# Mutational analysis of a minibinder against a 4'-phosphopantetheinyl transferase superfamily protein

The target is a 4'-phosphopantetheinyl transferase superfamily protein from Bacteroidota.

Target sequence: MIVGVGTDIESISRFRKLWISKPSILSKLFYKSEVDYAINKEKPWETLAGIWCAKESVVKSLSSVHSLNVKEVEIGKPSPEKYQVNLSISELEEKEFLFWISISHSREYATAFCVAEVLMKCP

Starting binder sequence: PEKVKVSVEITPEGITLYELDPDAEPEGVKRPDSMMDIVMTVLNALDAVQRGDPDSATLVFEITKAQREVLADVVEELVKDLNQ

This is the structural model for those sequences.
């Protein structure tokens, strides 16, 4: 059952500013795994902008069910076709969620879209 | 989600974050579209205060409790940076 959708758009240049001048703030906003993934890319800040949009989109997709903090959402990319979402809060571990994520960017902006489903069975 | 009003007070020496009374009606309340808007607004204000234009700043946000928690973490880290 779809419980929500979320989308987000962000300026890539904001993430470049953080990357260059405030790397300590990045460590508060992103998981080490997310930074490690991005650091090997041609433009790490562009990749982080996309990841951030995905985190925000997950938060928005669940906003009618739970109030999530973006720092509680970890985005992974286990394969070229697939994003993975890990939630670091205990209340949601009792439910099975399935997240569908798409990330895109242009020269100036990154965007993401998320559909959240709850996998529940009726008797 | 439930929203709260918070004040961020910025001087060259430090940043203070506190929650306002729910019934308060402060002037200049910002209702940002995203958490990154909140972060960048604070950073830009800090940069301006550090240049001395102005000598201090007060930012008032109406944001979710989750956003307040992220903002608190960001402010804590910024304060550590100022003290180095």
């Amino acid at each position: 059952m779809i419980v929500g959708v979320g989308t987000d758009i962000e300026s890539i240049s904001r993430f470049r500013k953080l990357w260059i001048s405030k790397p300590s703030i990045l460590s508060k906003l992103f998981y080490k795994s997310e930074v490690d993934y991005a650091i090997n890319k041609e433009k790490p800040w562009e990749t982080l902008a996309g990841i951030w949009c995905a985190k925000e989109s997950v938060v928005k997709s669940l906003s009618s069910v739970h109030s999530l903090n973006v720092k509680e959402v970890e985005i992974g990319k286990p394969s070229p076709e697939k994003y993975q979402v890990n939630l670091s809060i205990s209340e949601l571990e009792e439910k099975e969620f399935l997240f569908w994520i798409s990330i895109s960017h242009s020269r100036e902006y990154a965007t993401a879209f998320c559909v959240a489903e709850v996998l529940m069975k009726c008797p | 989600p439930e929203k709260v009003k918070v004040s961020v007070e910025i001087t060259p020496e430090g940043i203070t974050l506190y929650e306002l009374d729910p019934d308060a009606e402060p002037e200049g309340v910002k209702r940002p579209d995203s958490m990154m808007d909140i972060v960048m607004t604070v950073l830009n204000a800090l940069d301006a205060v550090q240049r001395g234009d102005p000598d201090s700043a007060t930012l008032v946000f109406e944001i979710t409790k989750a956003q307040r928690e992220v903002l608190a973490d960001v402010v804590e880290e910024l304060v550590k940076d100022l003290n180095q």

All structures are computer models, and every effect on binding is predicted from them rather than measured.

## 1. D37H

In the starting design, which is the first template, D37 on binder helix 1 forms a salt bridge with target R14. The variant with histidine here ranks lower and is set aside. H37 only grazes R14, probably because a mostly neutral imidazole cannot replace a carboxylate as the partner of a positively charged arginine.

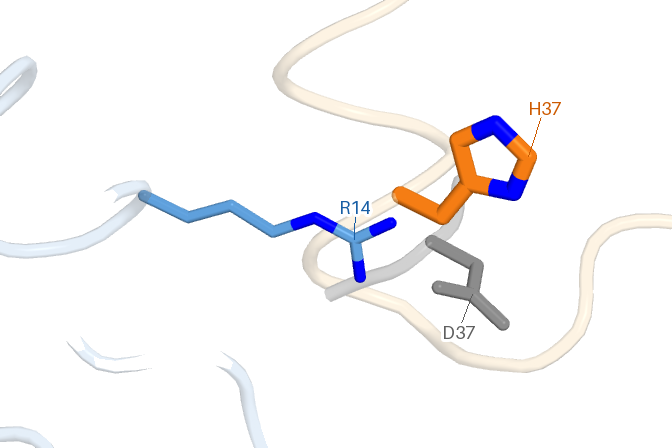
Binder mutation D37H beside target R14, with the old side chain in gray, the new one in orange and the target residue in blue. Each close-up shows one of several predicted models, with close polar atoms joined by dashes; the text follows the consensus of the predictions, so the two can differ.

## 2. L43K/A66V

Binder L43, on helix 1, rests against target K22, while A66, on helix 2, meets target N69 through packing and a backbone hydrogen bond. This pair ranks below the template.

K43 makes only glancing contact with target L18, S21 and K22, and V66 lies against N69 without the hydrogen bond. Binder D81 trades its hydrogen bond to target S24 for a salt bridge with K22. Repulsion between lysines and the lost backbone bond are both plausible costs.

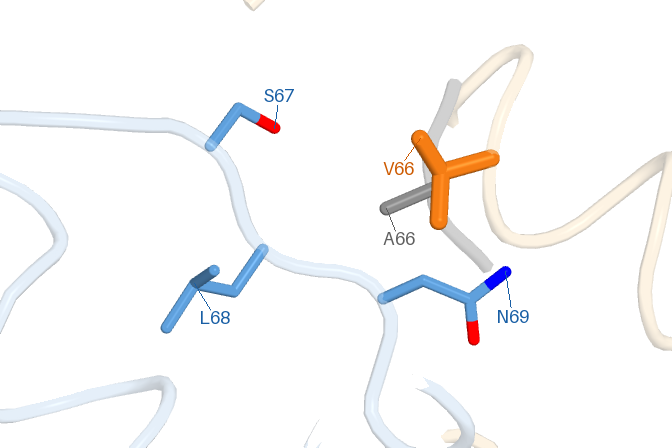
Binder mutation A66V with target S67, L68 and N69.

## 3. M35R/D37W

On binder helix 1, M35 lies against target W52 and makes a backbone hydrogen bond to target E56, and D37 pairs with target R14. The variant ranks far lower.

R35 forms a salt bridge with E56 and contacts target V70 in place of W52, while W37 scarcely reaches R14. Binder M36 also loses contact with target E10. The new ion pair apparently cannot make up for the lost packing and R14 bridge, though neither mutation can be singled out.

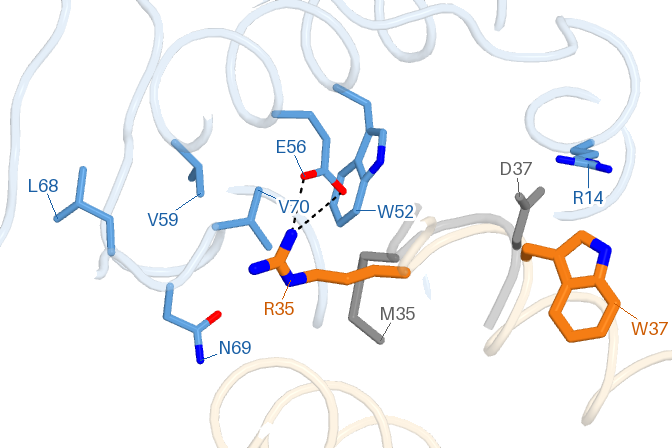
Binder mutations M35R/D37W among target residues including R14, W52, E56 and V70.

## 4. N44F/E69D

Binder N44, on helix 1, hydrogen-bonds to target K17, and E69, on helix 2, just brushes target N69. The ranking is essentially unchanged, so the template stays. F44 finds no stable partner, and D69 remains at the fringe of N69. The hydrogen bond to K17 therefore seems dispensable.

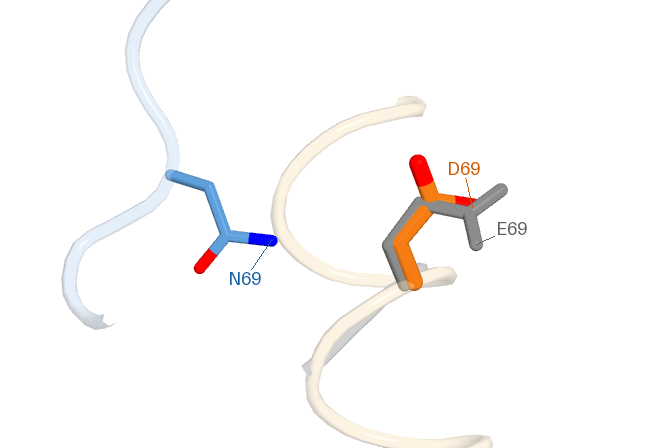
Binder mutation E69D next to target N69.

## 5. E77L

E77, on binder helix 2, sits against target S24, I25 and K28. With leucine here, the variant ranks level with the template and is not kept.

L77 retains S24 and I25 but not K28. Target I25 gains contact with binder L43 while losing binder V74 and L78, and binder D81 gives up its hydrogen bond to S24. The added hydrophobicity appears to redistribute packing without net benefit.

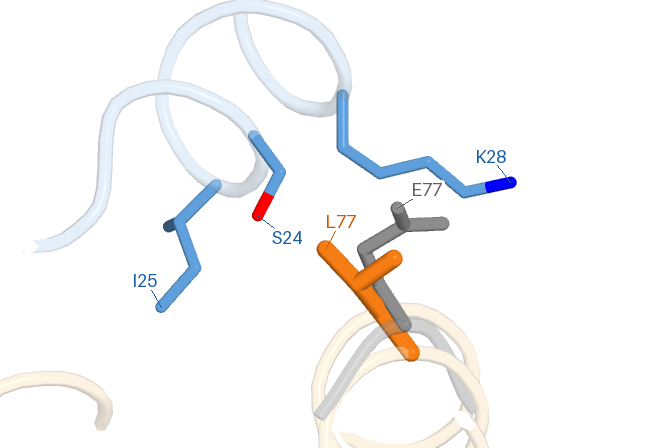
Binder mutation E77L with target S24, I25 and K28.

## 6. E77Q

The same binder glutamate, in contact with target S24, I25 and K28, becomes its neutral amide. This variant ranks higher, and E77Q enters the template.

Q77 touches the same residues, so the contacts do not explain the gain. Glutamine may be cheaper to bury partly than glutamate while still suiting a polar edge. Removing the charge seems insufficient in itself, since leucine does that too.

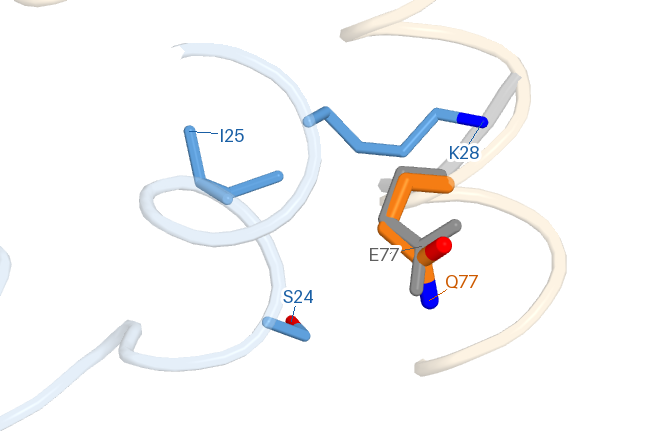
Binder mutation E77Q with target S24, I25 and K28.

## 7. D37Y/M40Q

Both mutations fall on binder helix 1, where D37 bridges to target R14 and M40 now lies across target R14 and L18. Together they lower the rank.

Y37 has no lasting contact with the target. Q40 stays against R14 and hydrogen-bonds to it, but leaves L18. In line with D37H, the missing salt bridge is a likely cause, although reduced packing may contribute.

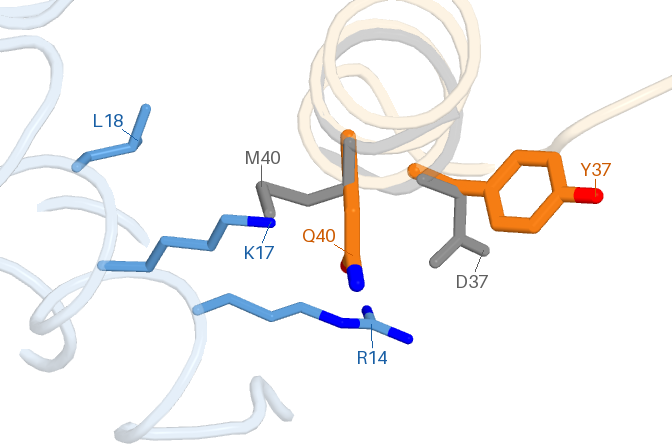
Binder mutations D37Y/M40Q near target R14, K17 and L18.

## 8. M36H/D47H

M36, on binder helix 1, nestles among target E10, F15, L18 and W52, and D47, farther along the helix, forms a salt bridge with target K17. The variant ranks far below the template.

The binder cannot be placed reliably, so its new contacts are unknown. A polar, rigid ring may fit poorly where flexible methionine fills a largely hydrophobic pocket, but that effect cannot be separated from the loss of the charge at position 47.

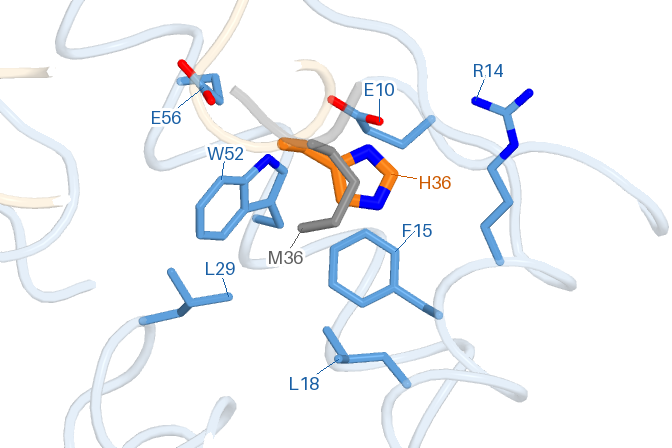
Binder mutation M36H among target residues including E10, F15, L18 and W52.

## 9. D21P/E69Q

Binder D21 lies in a loop with no regular target partner, whereas E69 hydrogen-bonds to target N69 in the current template. The variant ranks about the same and is not adopted. Neither new residue engages the target steadily, and binder D73 loses its salt bridge with target K71 while gaining contact with target K28. These polar links from helix 2 may contribute little.

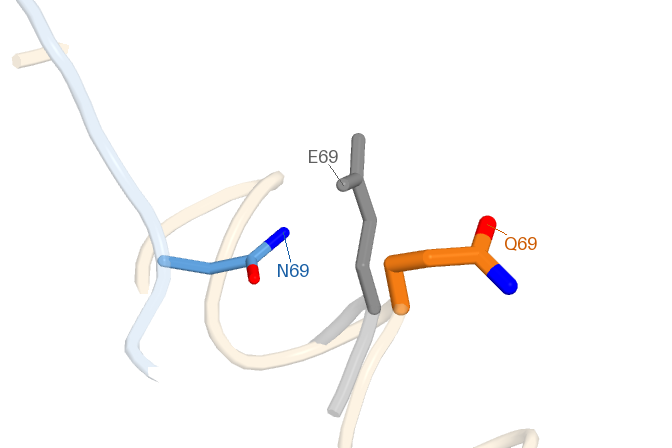
Binder mutation E69Q beside target N69.

## 10. P1Q

P1, at the binder's N terminus, makes no consistent contact with the target. Glutamine leaves the rank practically unaltered, and the template keeps proline. Q1 merely skims target S63, presumably too lightly to matter.

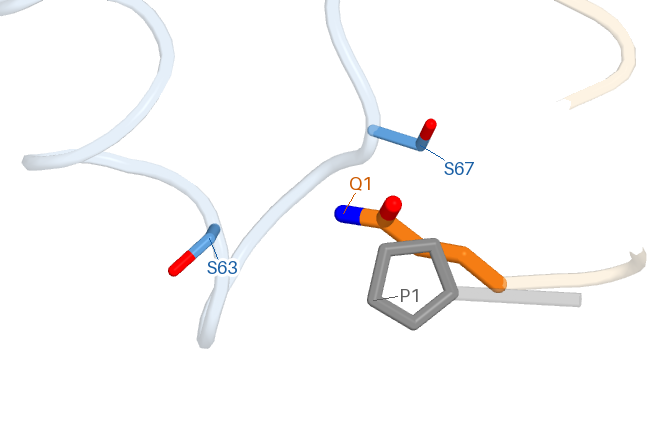
Binder mutation P1Q with target S63 and S67.

## 11. E69Q/D81W

On binder helix 2, E69 and D81 hydrogen-bond to target N69 and S24, respectively. A much lower rank follows their joint replacement.

Q69 hardly meets N69, and W81 leans on target K22 instead of bonding to S24. Binder A66 loses its backbone bond to N69 and binder V74 leaves target I25, although polar contacts appear in and near helix 1. E69Q is tolerated in variant 9, and the S24 bond is lost without penalty in variant 5, so the bulk of tryptophan is the likelier problem. D81W is not tested alone, however.

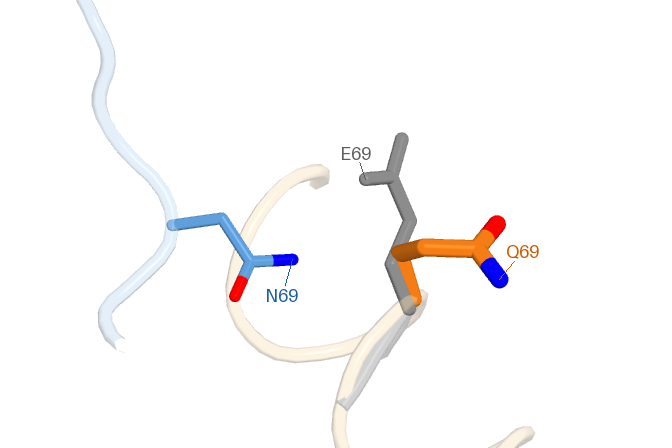
Binder mutation E69Q shown with target N69.

## 12. D47E/V70Y

Binder D47 pairs with target K17, and binder V70, on helix 2, lies at the margin of target L29, N69 and V70. The variant ranks on a par with the template, which is retained.

E47 preserves the salt bridge, suggesting that either acid serves. Y70 hydrogen-bonds to the backbone of target K28 and L29 and fits against target L29, V70 and K71, while binder E69 loses its bond to N69. The contacts do not explain why this fuller interface brings no gain.

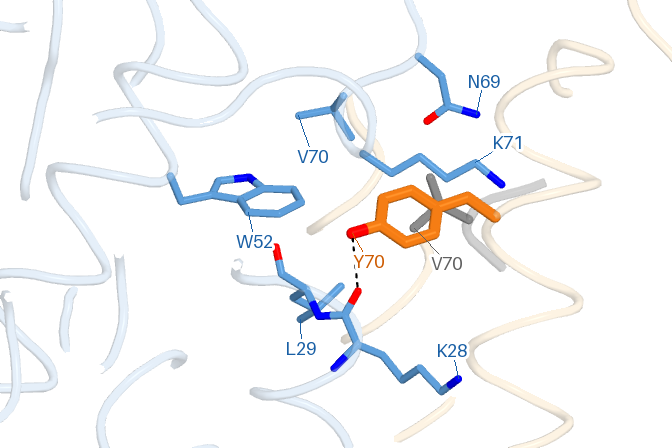
Binder mutation V70Y with target K28, L29, W52, N69, V70 and K71.

## 13. M40E/V74P

Binder M40 covers target R14 and L18, and V74, on helix 2, touches target I25. No clear change in rank results, and neither mutation is carried forward.

E40 adds a salt bridge to R14, and P74 contacts target K28 and L29. Meanwhile, binder M36 leaves L18, and binder N44 and D47 both release target K17. Gains and losses may cancel, with proline possibly also straining the helix.

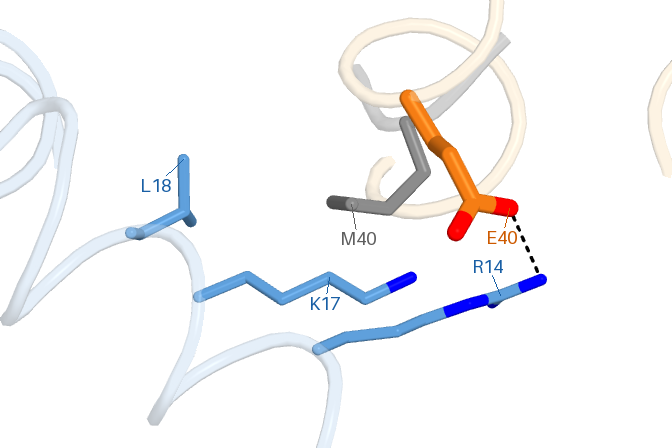
Binder mutation M40E near target R14, K17 and L18.

## 14. L43I/V60N

Binder L43 contacts target K22, whereas V60, on strand 3, has no steady role at the interface. The pair ranks higher, and both mutations join E77Q in the template.

I43 reaches target I25 as well as K22, and K22 gains a salt bridge with binder D47 and packing with binder L78. N60 remains unengaged. A better fit of the β-branched isoleucine is a reasonable inference, but an indirect effect of V60N cannot be excluded.

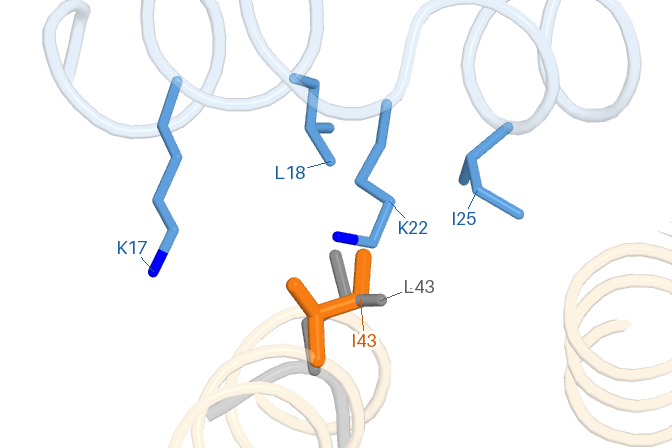
Binder mutation L43I with target K17, L18, K22 and I25.

## 15. D37M/E69K

These mutations remove the binder acids that form a salt bridge with target R14 (D37) and a hydrogen bond with target N69 (E69). Relative to the updated template, the variant ranks lower.

M37 and K69 only brush those partners. Binder I43 loses target I25, binder A66 its backbone bond to N69, and binder D73 its bridge to target K71. The result again fits a need for negative charge at position 37, though a lysine near K71 may also be unfavorable.

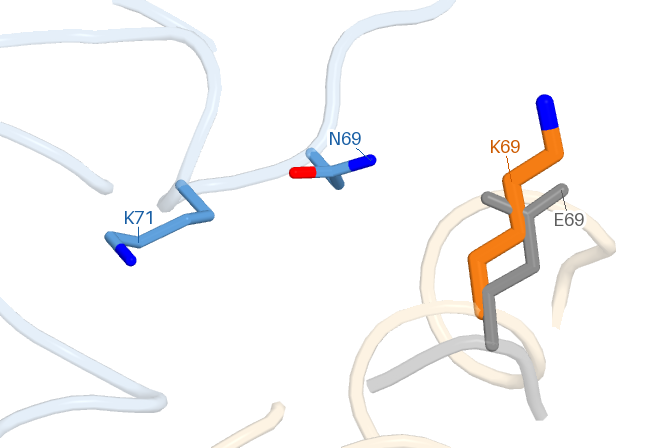
Binder mutation E69K with target N69 and K71.

## 16. P1Q/K30Q

P1 and K30 are binder loop residues without persistent target contacts. The rank barely moves, and the template stands. Q1 again grazes target S63 and Q30 finds no partner, consistent with both positions being peripheral.

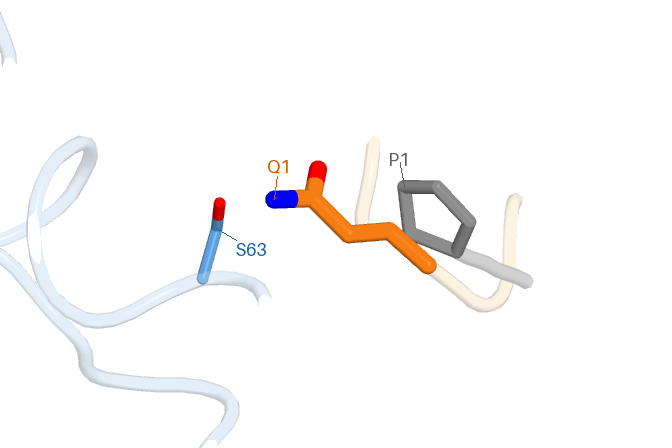
Binder mutation P1Q beside target S63.

## 17. M35L/I43H

On binder helix 1, M35 rests on target W52, and I43 on target K22 and I25. This variant ranks about even with the template and does not replace it.

L35 keeps the W52 contact, suggesting that another aliphatic side chain can serve. H43 lies against target K17, L18 and K22 and hydrogen-bonds to target S21. These gains may offset the loss of binder D47's bridge to K17 and of the contacts from binder positions 43 and 77 to I25.

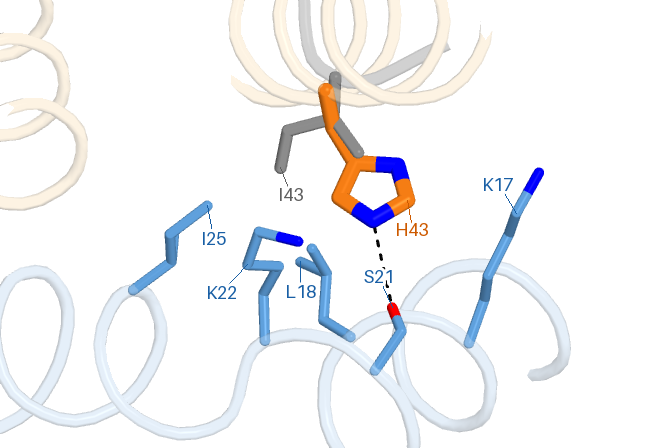
Binder mutation I43H with target K17, L18, S21, K22 and I25.

## Final design and target preferences

The best design overall carries L43I/V60N/E77Q. It ranks higher than the starting binder, and its interface is predicted with confidence.

Final binder sequence: PEKVKVSVEITPEGITLYELDPDAEPEGVKRPDSMMDIVMTVINALDAVQRGDPDSATLNFEITKAQREVLADVVEQLVKDLNQ

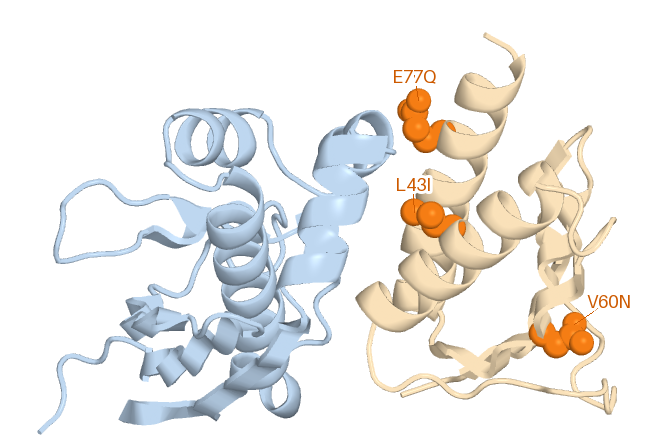
The final complex, with the target in pale blue, the binder in pale orange and the side chains that differ from the start as orange spheres.

The predictions favor a binder whose helix 1 combines hydrophobic packing with acids facing the target's basic residues. Binder M36 occupies the pocket of target E10, F15, L18 and W52, and methionine or leucine at position 35 covers W52. Aspartate at 37, opposite target R14, is the best-supported preference, as every variant replacing it ranks lower, including a single mutation. Binder M40 spans R14 and L18, and D47 pairs with target K17 and K22, though the K17 bridge can be lost without an evident penalty.

Around target K22, S24 and I25, the favored binder residues are uncharged and moderate in size: isoleucine at 43 (tested only with V60N) and glutamine at 77, supported by V74 and L78, with the small, polar D81 alongside. Mutations in the binder loops tested, or added contacts such as those of Y70, bring no predicted advantage. The predictions argue against removing the acid at 37 and, on the weaker evidence of paired mutations, against arginine at 35, histidine at 36, lysine at 43 and tryptophan at 81.